# Reshaping a minibinder against a DUF3168 protein

The starting design was a 65-residue minibinder that laid two helices against its target, a DUF3168 domain-containing protein from Pumilibacteraceae. All structures and effects described here came from computation, not from experiment.

Target sequence: MKDICQAVYEYLCSRKEITARVKDRIYPIILPQSAPLPAIVYAPVLANYDSALQGDTGYVRQTVQFVSHDTTYKKTRELSRLIKKALQDYKGDMCGLNIQAVFIKSDYEYNGNTALKFDTEEYMSSIEFEIHFNEK

Starting binder: SILREGMSANELMYLAVEAYYRIRGRIRDRRAKEALDDSAIAYFRGRISSDEMDAILEEAERRLQ

Predicted starting complex, target first:
Amino acid sequence: MKDICQAVYEYLCSRKEITARVKDRIYPIILPQSAPLPAIVYAPVLANYDSALQGDTGYVRQTVQFVSHDTTYKKTRELSRLIKKALQDYKGDMCGLNIQAVFIKSDYEYNGNTALKFDTEEYMSSIEFEIHFNEK
Amino acid sequence: SILREGMSANELMYLAVEAYYRIRGRIRDRRAKEALDDSAIAYFRGRISSDEMDAILEEAERRLQ
């Protein structure tokens, strides 16, 4: 059984409109050093406390963050829009997981200048989805 | 190994991510940090098992002593 991060990775890799922009540059957890842009980084948000508090009911509410990295604000927003179209209101099978609902939890952008890049300004756009699915 | 009967893939993923962030924040050596990052990426891409990732995280934490 795949975890939700493996499922969303494989699903995004199956979307031609996304792979046309980023090719295989869809990375878990952290952007590799010197990775070419554009790229998508995804990570689970560790505030999914409800599944731990409610015991092992098999119903999971996991927030996953997707950060689009590109050289302009407009390009990061375009990539985030493609991710939103692919995931918003998704229901059914996703690579073996039974997705019950997907909700947008947040959608914002920020400037990556604090990374002290010398030659190209890097922009980031973050979108978070709360994904409801059954496991086990 | 933290793998136990009844623990789901998502529970293992959650524990691995939590441990990864906690341990990575304590690593000072750049090379060791990059090695842990490579292992985490491999884990989330399905190239290494949860047992292998658990062993890597435990060893990285032990070396902080």
């Amino acid at each position: 059984m795949k975890d939700i991060c493996q499922a969303v990775y494989e699903y995004l890799c199956s979307r031609k409109e996304i792979t046309a922009r980023v090719k295989d540059r869809i990375y878990p957890i952290i952007l590799p050093q010197s990775a070419p842009l554009p790229a998508i980084v995804y990570a689970p948000v560790l505030a999914n406390y409800d599944s731990a508090l409610q015991g092992d009911t098999g119903y999971v509410r996991q927030t996953v963050q997707f950060v689009s990295h590109d050289t302009t604000y407009k390009k990061t927003r375009e990539l985030s829009r493609l991710i939103k179209k692919a995931l918003q209101d998704y229901k059914g099978d996703m690579c073996g997981l039974n997705i019950q609902a997907v909700f947008i939890k947040s959608d914002y952008e920020y400037n990556g200048n604090t990374a002290l890049k010398f030659d190209t300004e890097e922009y980031m756009s973050s979108i978070e989805f709360e994904i409801h699915f059954n496991e086990k | 190994s933290i793998l136990r009967e009844g623990m789901s893939a998502n529970e293992l993923m959650y524990l691995a991510v939590e441990a990864y962030y906690r341990i990575r924040g304590r690593i000072r050596d750049r090379r060791a940090k990059e090695a842990l990052d490579d292992s985490a990426i491999a884990y989330f891409r399905g190239r290494i098992s949860s047992d292998e990732m658990d062993a890597i995280l435990e060893e990285a934490e032990r070396r902080l002593q």

Binder helix 1 ran from the target's N-terminus across its strands. Its Ala9, Asn10 and Met13 gathered around target Asp3, Tyr14 and Val17 rested on target Leu46, and Tyr20 and Tyr21 reached target Ile29. On helix 2, Asp37, Ile41, Phe44 and Arg45 lined the target's Pro28 to Ile30 stretch. Each round made replacements in the best design so far.

## Round 1: Ser8Met + Glu18Tyr

Ser8Met + Glu18Tyr reduced predicted binding and was dropped. Binder Ser8, in the loop before helix 1, had hydrogen-bonded to target Glu135, whereas methionine, lacking a hydroxyl, only leaned against it. Binder Asn10 also lost its bond to Glu135, although Tyr14 gained one to the backbone of target Tyr49. Position 18 merely grazed target Leu46 either way, making the lost polar contacts the likelier cause.

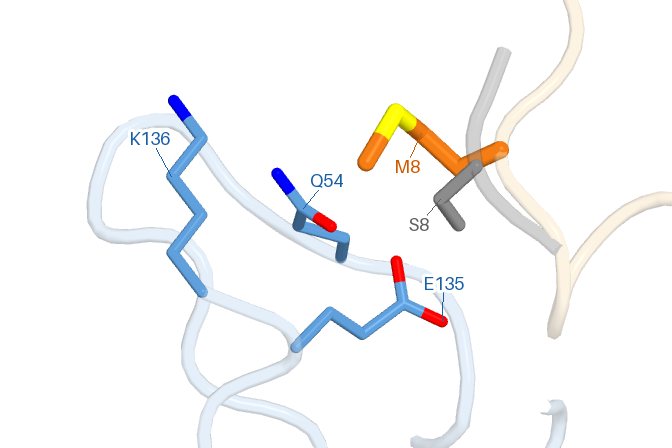
Binder Ser8Met near target Gln54, Glu135 and Lys136, with the old side chain gray, the new one orange and target residues blue. Each close-up shows one of several predicted models, with close polar atoms joined by dashes; the text counts only contacts that most of the models share.

## Round 2: Tyr20Met + Gly46Gln

The predicted effect of Tyr20Met + Gly46Gln was strongly negative. Binder Tyr20 had rested on target Ile29, while Gly46, in a loop, had skimmed target Gln6. The variant could not be placed reliably on the target. Losing either the aromatic surface or glycine's backbone freedom might have been responsible.

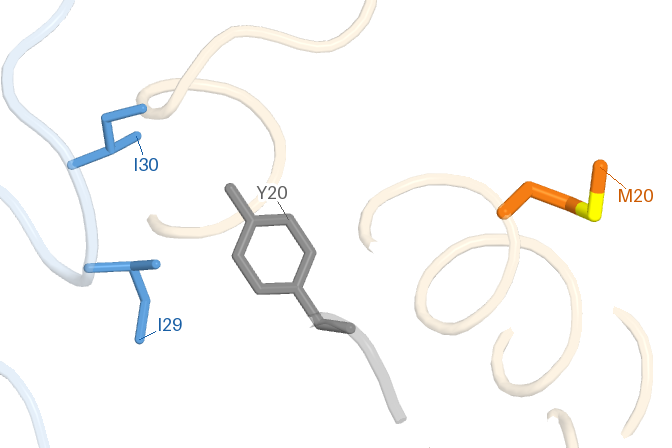
Binder Tyr20Met beside target Ile29 and Ile30, with the variant laid onto the earlier design's pose.

## Round 3: Gly6Arg + Ala9Gln

Gly6Arg + Ala9Gln left predicted binding essentially unchanged, so the starting design stayed. Binder loop position 6 made no lasting contact in either form, and Gln9 lay against target Met1 and Asp3 as alanine had. Elsewhere, binder Phe44 gained contact with target Cys5, perhaps offsetting contacts lost by binder Asn10 and Arg45.

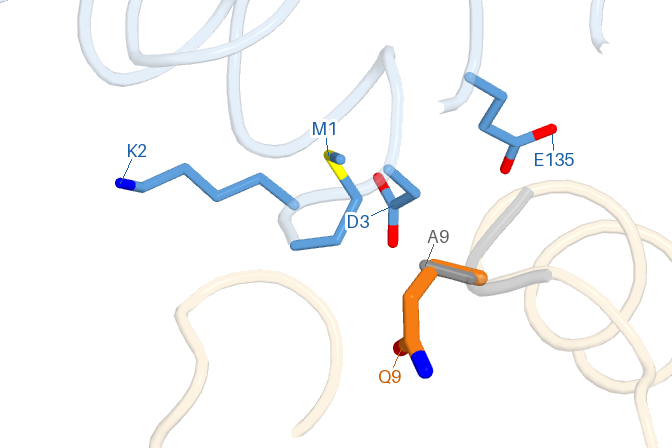
Binder Ala9Gln with target Met1, Lys2, Asp3 and Glu135.

## Round 4: Ala9Trp + Arg45Phe

Ala9Trp + Arg45Phe was expected to hurt greatly. No trustworthy bound arrangement emerged, leaving only the old contacts to reason from. Binder Arg45 had touched target Pro28 and donated a hydrogen bond to the backbone of target Ile26, a bond that a phenyl ring cannot supply. Tryptophan may also have crowded target Met1 and Asp3.

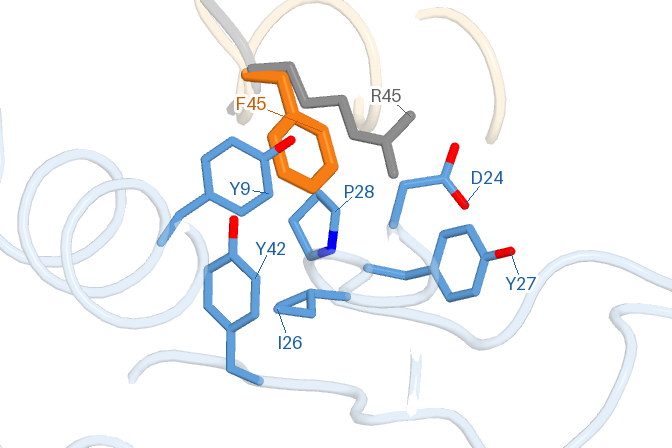
Binder Arg45Phe, superimposed on the earlier design's pose, near target Tyr9, Ile26 and Pro28.

## Round 5: Arg30Leu + Arg45Phe

With Arg30Leu + Arg45Phe, predicted binding was sharply reduced, and the binder's placement was again uncertain. Binder Arg30, on helix 2, had no persistent partner on the target. Suspicion therefore fell on Phe45, shared with the previous round and perhaps too rigid and bulky beside target Pro28, although it was never tested alone.

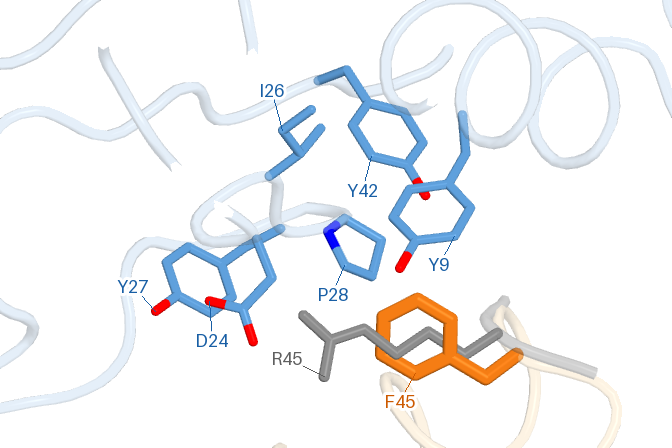
Binder Arg45Phe with target Tyr9, Ile26, Pro28 and Tyr42.

## Round 6: Glu11Arg + Tyr14Asn

Glu11Arg + Tyr14Asn greatly improved predicted binding and became the best design so far. On helix 1, Glu11 had sat near the like charge of target Asp56, while the new arginine lay against target Tyr49. Binder Tyr14 had contacted target Leu46 and bonded to its backbone; the smaller asparagine instead hydrogen-bonded to Gln62, on a target strand.

Binder Asn10 also switched a hydrogen bond from target Glu135 to Gln62, and binder Val17 and Tyr21 left target Leu46. Amides both donate and accept hydrogen bonds, so a network of them plausibly outweighed the lost packing. This round could not separate that effect from relief of charge repulsion.

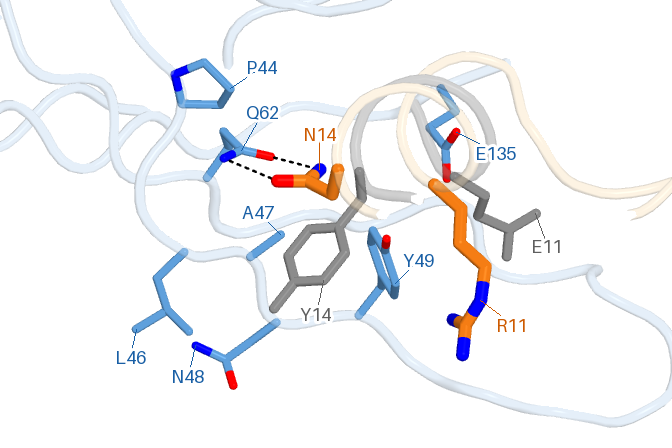
Binder Glu11Arg + Tyr14Asn facing target Leu46, Tyr49 and Gln62.

## Round 7: Arg11Glu + Glu34Ile

The predicted effect of Arg11Glu + Glu34Ile was about neutral, and neither was kept. Restoring binder Glu11 removed the contact with target Tyr49, while position 34, on helix 2, only brushed target Gln33 before and after. Unless isoleucine hid a loss, Arg11 was dispensable here, which pointed to Asn14 as the main source of the previous gain.

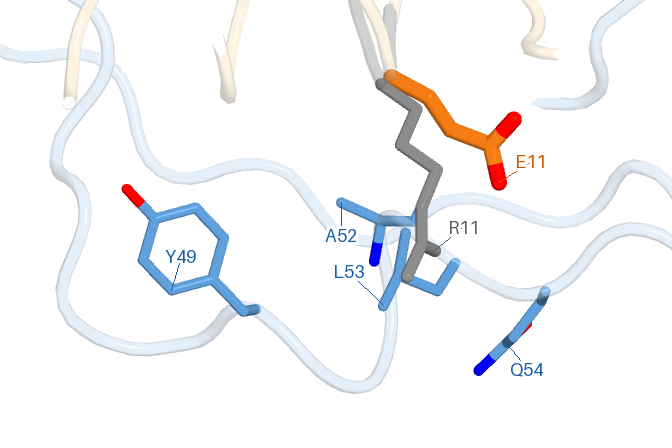
Binder Arg11Glu near target Tyr49, Ala52, Leu53 and Gln54.

## Round 8: Ala9Arg + Arg11Phe

Ala9Arg + Arg11Phe was expected to hurt. Binder Arg9 added target Met1 and Lys2 to its existing contact with Asp3, but Phe11 did not hold target Tyr49, and binder Asn10 slipped off target Asp3. Those losses, or a positive charge beside target Lys2, may have cost more than the extra contact supplied.

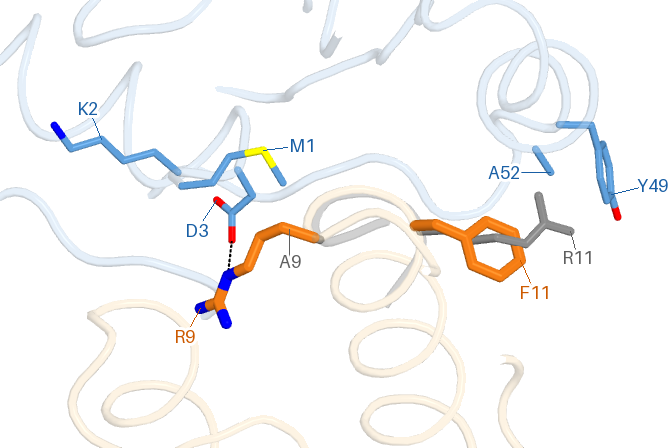
Binder Ala9Arg + Arg11Phe with target Met1, Lys2, Asp3 and Tyr49.

## Round 9: Asn10Asp + Arg11Val

Predicted binding was reduced by Asn10Asp + Arg11Val. Binder Asp10 still met target Asp3, Phe133 and the Ile4 backbone, but it lost the bond to target Gln62 and brought a negative charge close to target Glu135. Binder position 11 traded target Tyr49 for Leu53. Repulsion and the missing amide offered a plausible explanation, and new packing by binder Met13 and Asn14 evidently did not compensate.

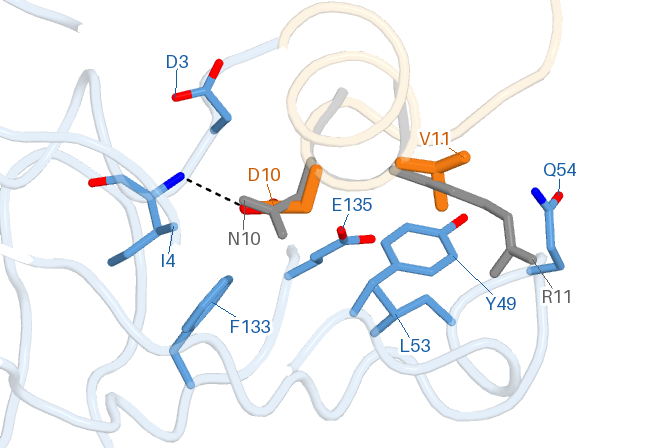
Binder Asn10Asp + Arg11Val among target Asp3, Ile4, Tyr49, Leu53, Phe133 and Glu135.

## Round 10: Ala9Tyr + Tyr20Phe

Ala9Tyr + Tyr20Phe had a negative predicted effect. Binder Tyr9 lay on target Met1 and Lys2 instead of Asp3, while Phe20 preserved the contact with target Ile29. A large ring may have fitted poorly at position 9, though a role for the hydroxyl of binder Tyr20 could not be excluded.

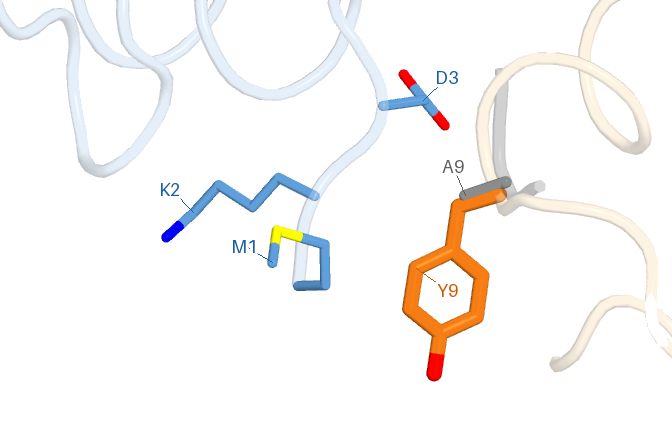
Binder Ala9Tyr beside target Met1, Lys2 and Asp3.

## Round 11: Asn14Asp + Phe44Tyr

Asn14Asp + Phe44Tyr markedly reduced predicted binding. Binder Asp14 hydrogen-bonded to target Tyr49 instead of Gln62. On helix 2, Tyr44 retained target Pro28 and Ile29 and added Cys5. Aspartate, lacking asparagine's donor group, may have disrupted the amide network, and the tyrosine hydroxyl may have been poorly suited to its largely nonpolar surroundings.

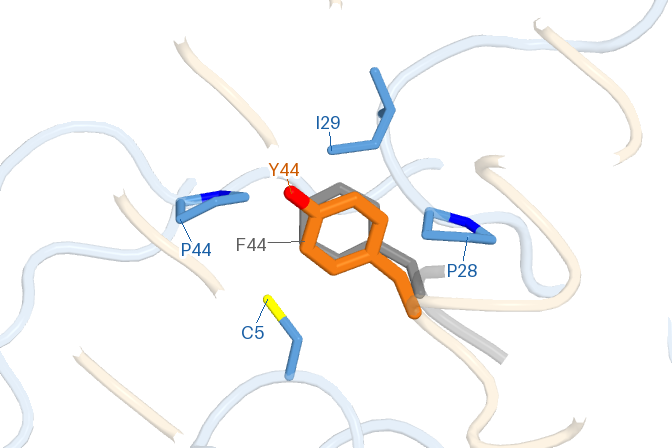
Binder Phe44Tyr among target Cys5, Pro28, Ile29 and Pro44.

## Round 12: Asn14Asp + Tyr20Gln

For Asn14Asp + Tyr20Gln, the predicted effect was negative, leaving the round 6 design in place. Binder Asp14 again exchanged target Gln62 for Tyr49. Binder Gln20 gave up target Ile29 and scarcely reached Ile30, while binder Ala9 gained target Met1. The repeated setback with aspartate supported a role for the Gln62 bond, although the lost ring could also have contributed.

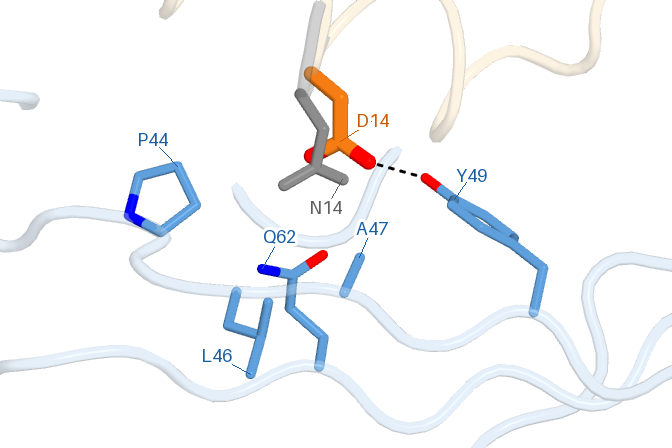
Binder Asn14Asp near target Leu46, Tyr49 and Gln62.

## Round 13: Val17Ala + Arg45Leu

Val17Ala + Arg45Leu was expected to help, and both replacements were carried forward. Binder Val17 had touched target Ile29 and Pro44, and alanine kept only Pro44. Binder Leu45 exchanged arginine's bond to the target Ile26 backbone for nonpolar contact with target Tyr9 and Pro28.

Nearby, binder Tyr21 gained a hydrogen bond to the backbone of target Ile29, and binder Arg24 and Ile41 reached target Ile30. The smaller side chains may have let both helices settle against this loop. Since leucine also lacked the Ile26 bond, its loss alone seemed unlikely to explain the Phe45 results.

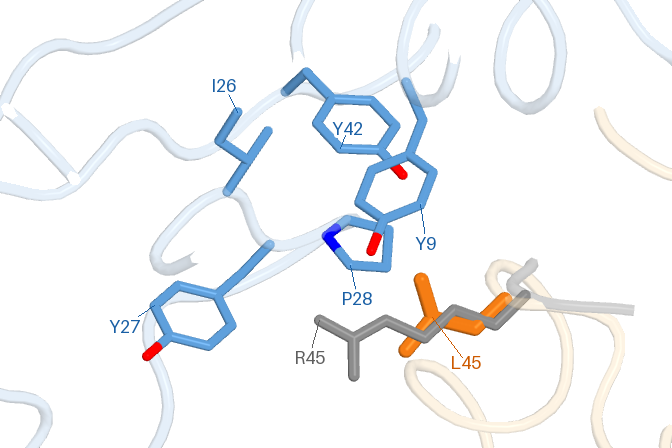
Binder Arg45Leu with target Tyr9, Ile26 and Pro28.

## Round 14: Tyr21Lys + Leu36Phe

Predicted binding improved with Tyr21Lys + Leu36Phe, giving a new best design so far. Binder Lys21 left target Ile29 and hydrogen-bonded to the backbone of target Pro44, whose carbonyl suits a flexible donor. Binder Glu34 gained contact with target Gln33, while binder Phe44 lost contact with target Pro44. Position 36, on helix 2, had no stable target contact in either form, so any contribution from it was presumably indirect.

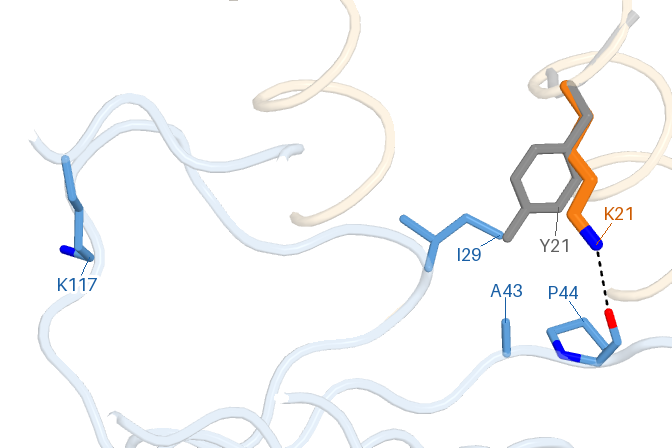
Binder Tyr21Lys near target Ile29, Ala43, Pro44 and Lys117.

## Round 15: Asn14Glu + Asp37Leu

Asn14Glu + Asp37Leu had a strongly negative predicted effect and yielded no dependable model of the complex. Binder Asn14 had by then been bonding to both target Tyr49 and Gln62, and binder Asp37 had rested on target Ile30. A longer, charged side chain at position 14 may have broken the network, consistent with the aspartate rounds, but Leu37 could have shared the blame.

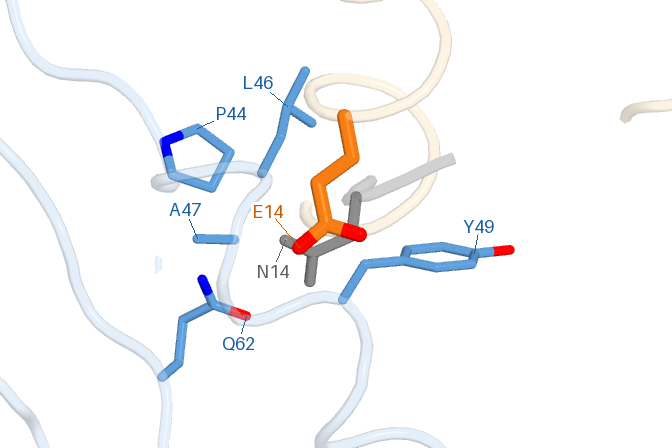
Binder Asn14Glu with target Leu46, Tyr49 and Gln62.

## Round 16: Arg11Lys + Leu45Arg

After Arg11Lys + Leu45Arg, predicted binding was practically unchanged, and the pair was not adopted. Binder Lys11 reproduced what arginine now did, contacting target Tyr49, making a backbone hydrogen bond with it and forming a salt bridge with target Asp56. Binder Arg45 hydrogen-bonded to target Tyr9 and the Ile26 backbone but left Pro28, and packing around target Ile30 was reshuffled. Polar and nonpolar contacts thus seemed comparably useful at position 45.

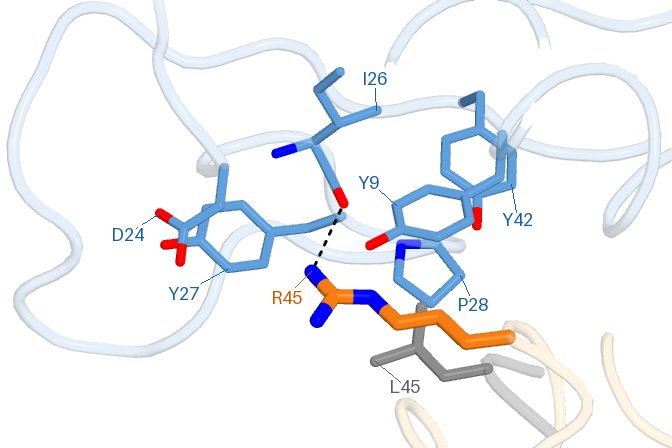
Binder Leu45Arg beside target Tyr9, Ile26 and Pro28.

## The resulting design and the target's preferences

The best design overall came from round 14. It carried Glu11Arg + Tyr14Asn + Val17Ala + Tyr21Lys + Leu36Phe + Arg45Leu, with a confidently modelled interface and predicted binding greatly improved over the start.

Final binder: SILREGMSANRLMNLAAEAYKRIRGRIRDRRAKEAFDDSAIAYFLGRISSDEMDAILEEAERRLQ

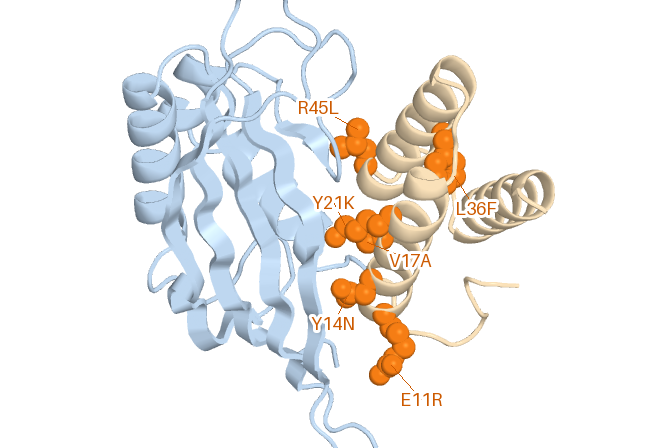
The whole final complex, with the target pale blue, the binder pale orange and side chains that differ from the start as orange spheres.

The predictions favored neutral amides at binder positions 10 and 14, hydrogen-bonded to target Tyr49 and Gln62. Around them, binder Ser8 bonded to target Glu135, Ala9 fitted against the target's N-terminus, and Met13, never varied, covered target Cys5 and Pro44. Arginine or lysine at position 11 could pair with target Asp56, although that charge appeared less important than the amides.

Farther along, the favored interface was mostly nonpolar, with binder Tyr20, Ile41 and Phe44 covering target Pro28 to Ile30. The predictions supported a small residue at binder position 17, lysine at 21 to reach the target backbone, and leucine or arginine at 45.

They disfavored designs with acidic residues at binder positions 10 or 14, aromatics or arginine at 9, or phenylalanine at 45, as well as those replacing Ser8, Tyr20 or Phe44. Because replacements always came in pairs, the firmest warnings were the recurring ones, especially against an acid at position 14 and phenylalanine at position 45.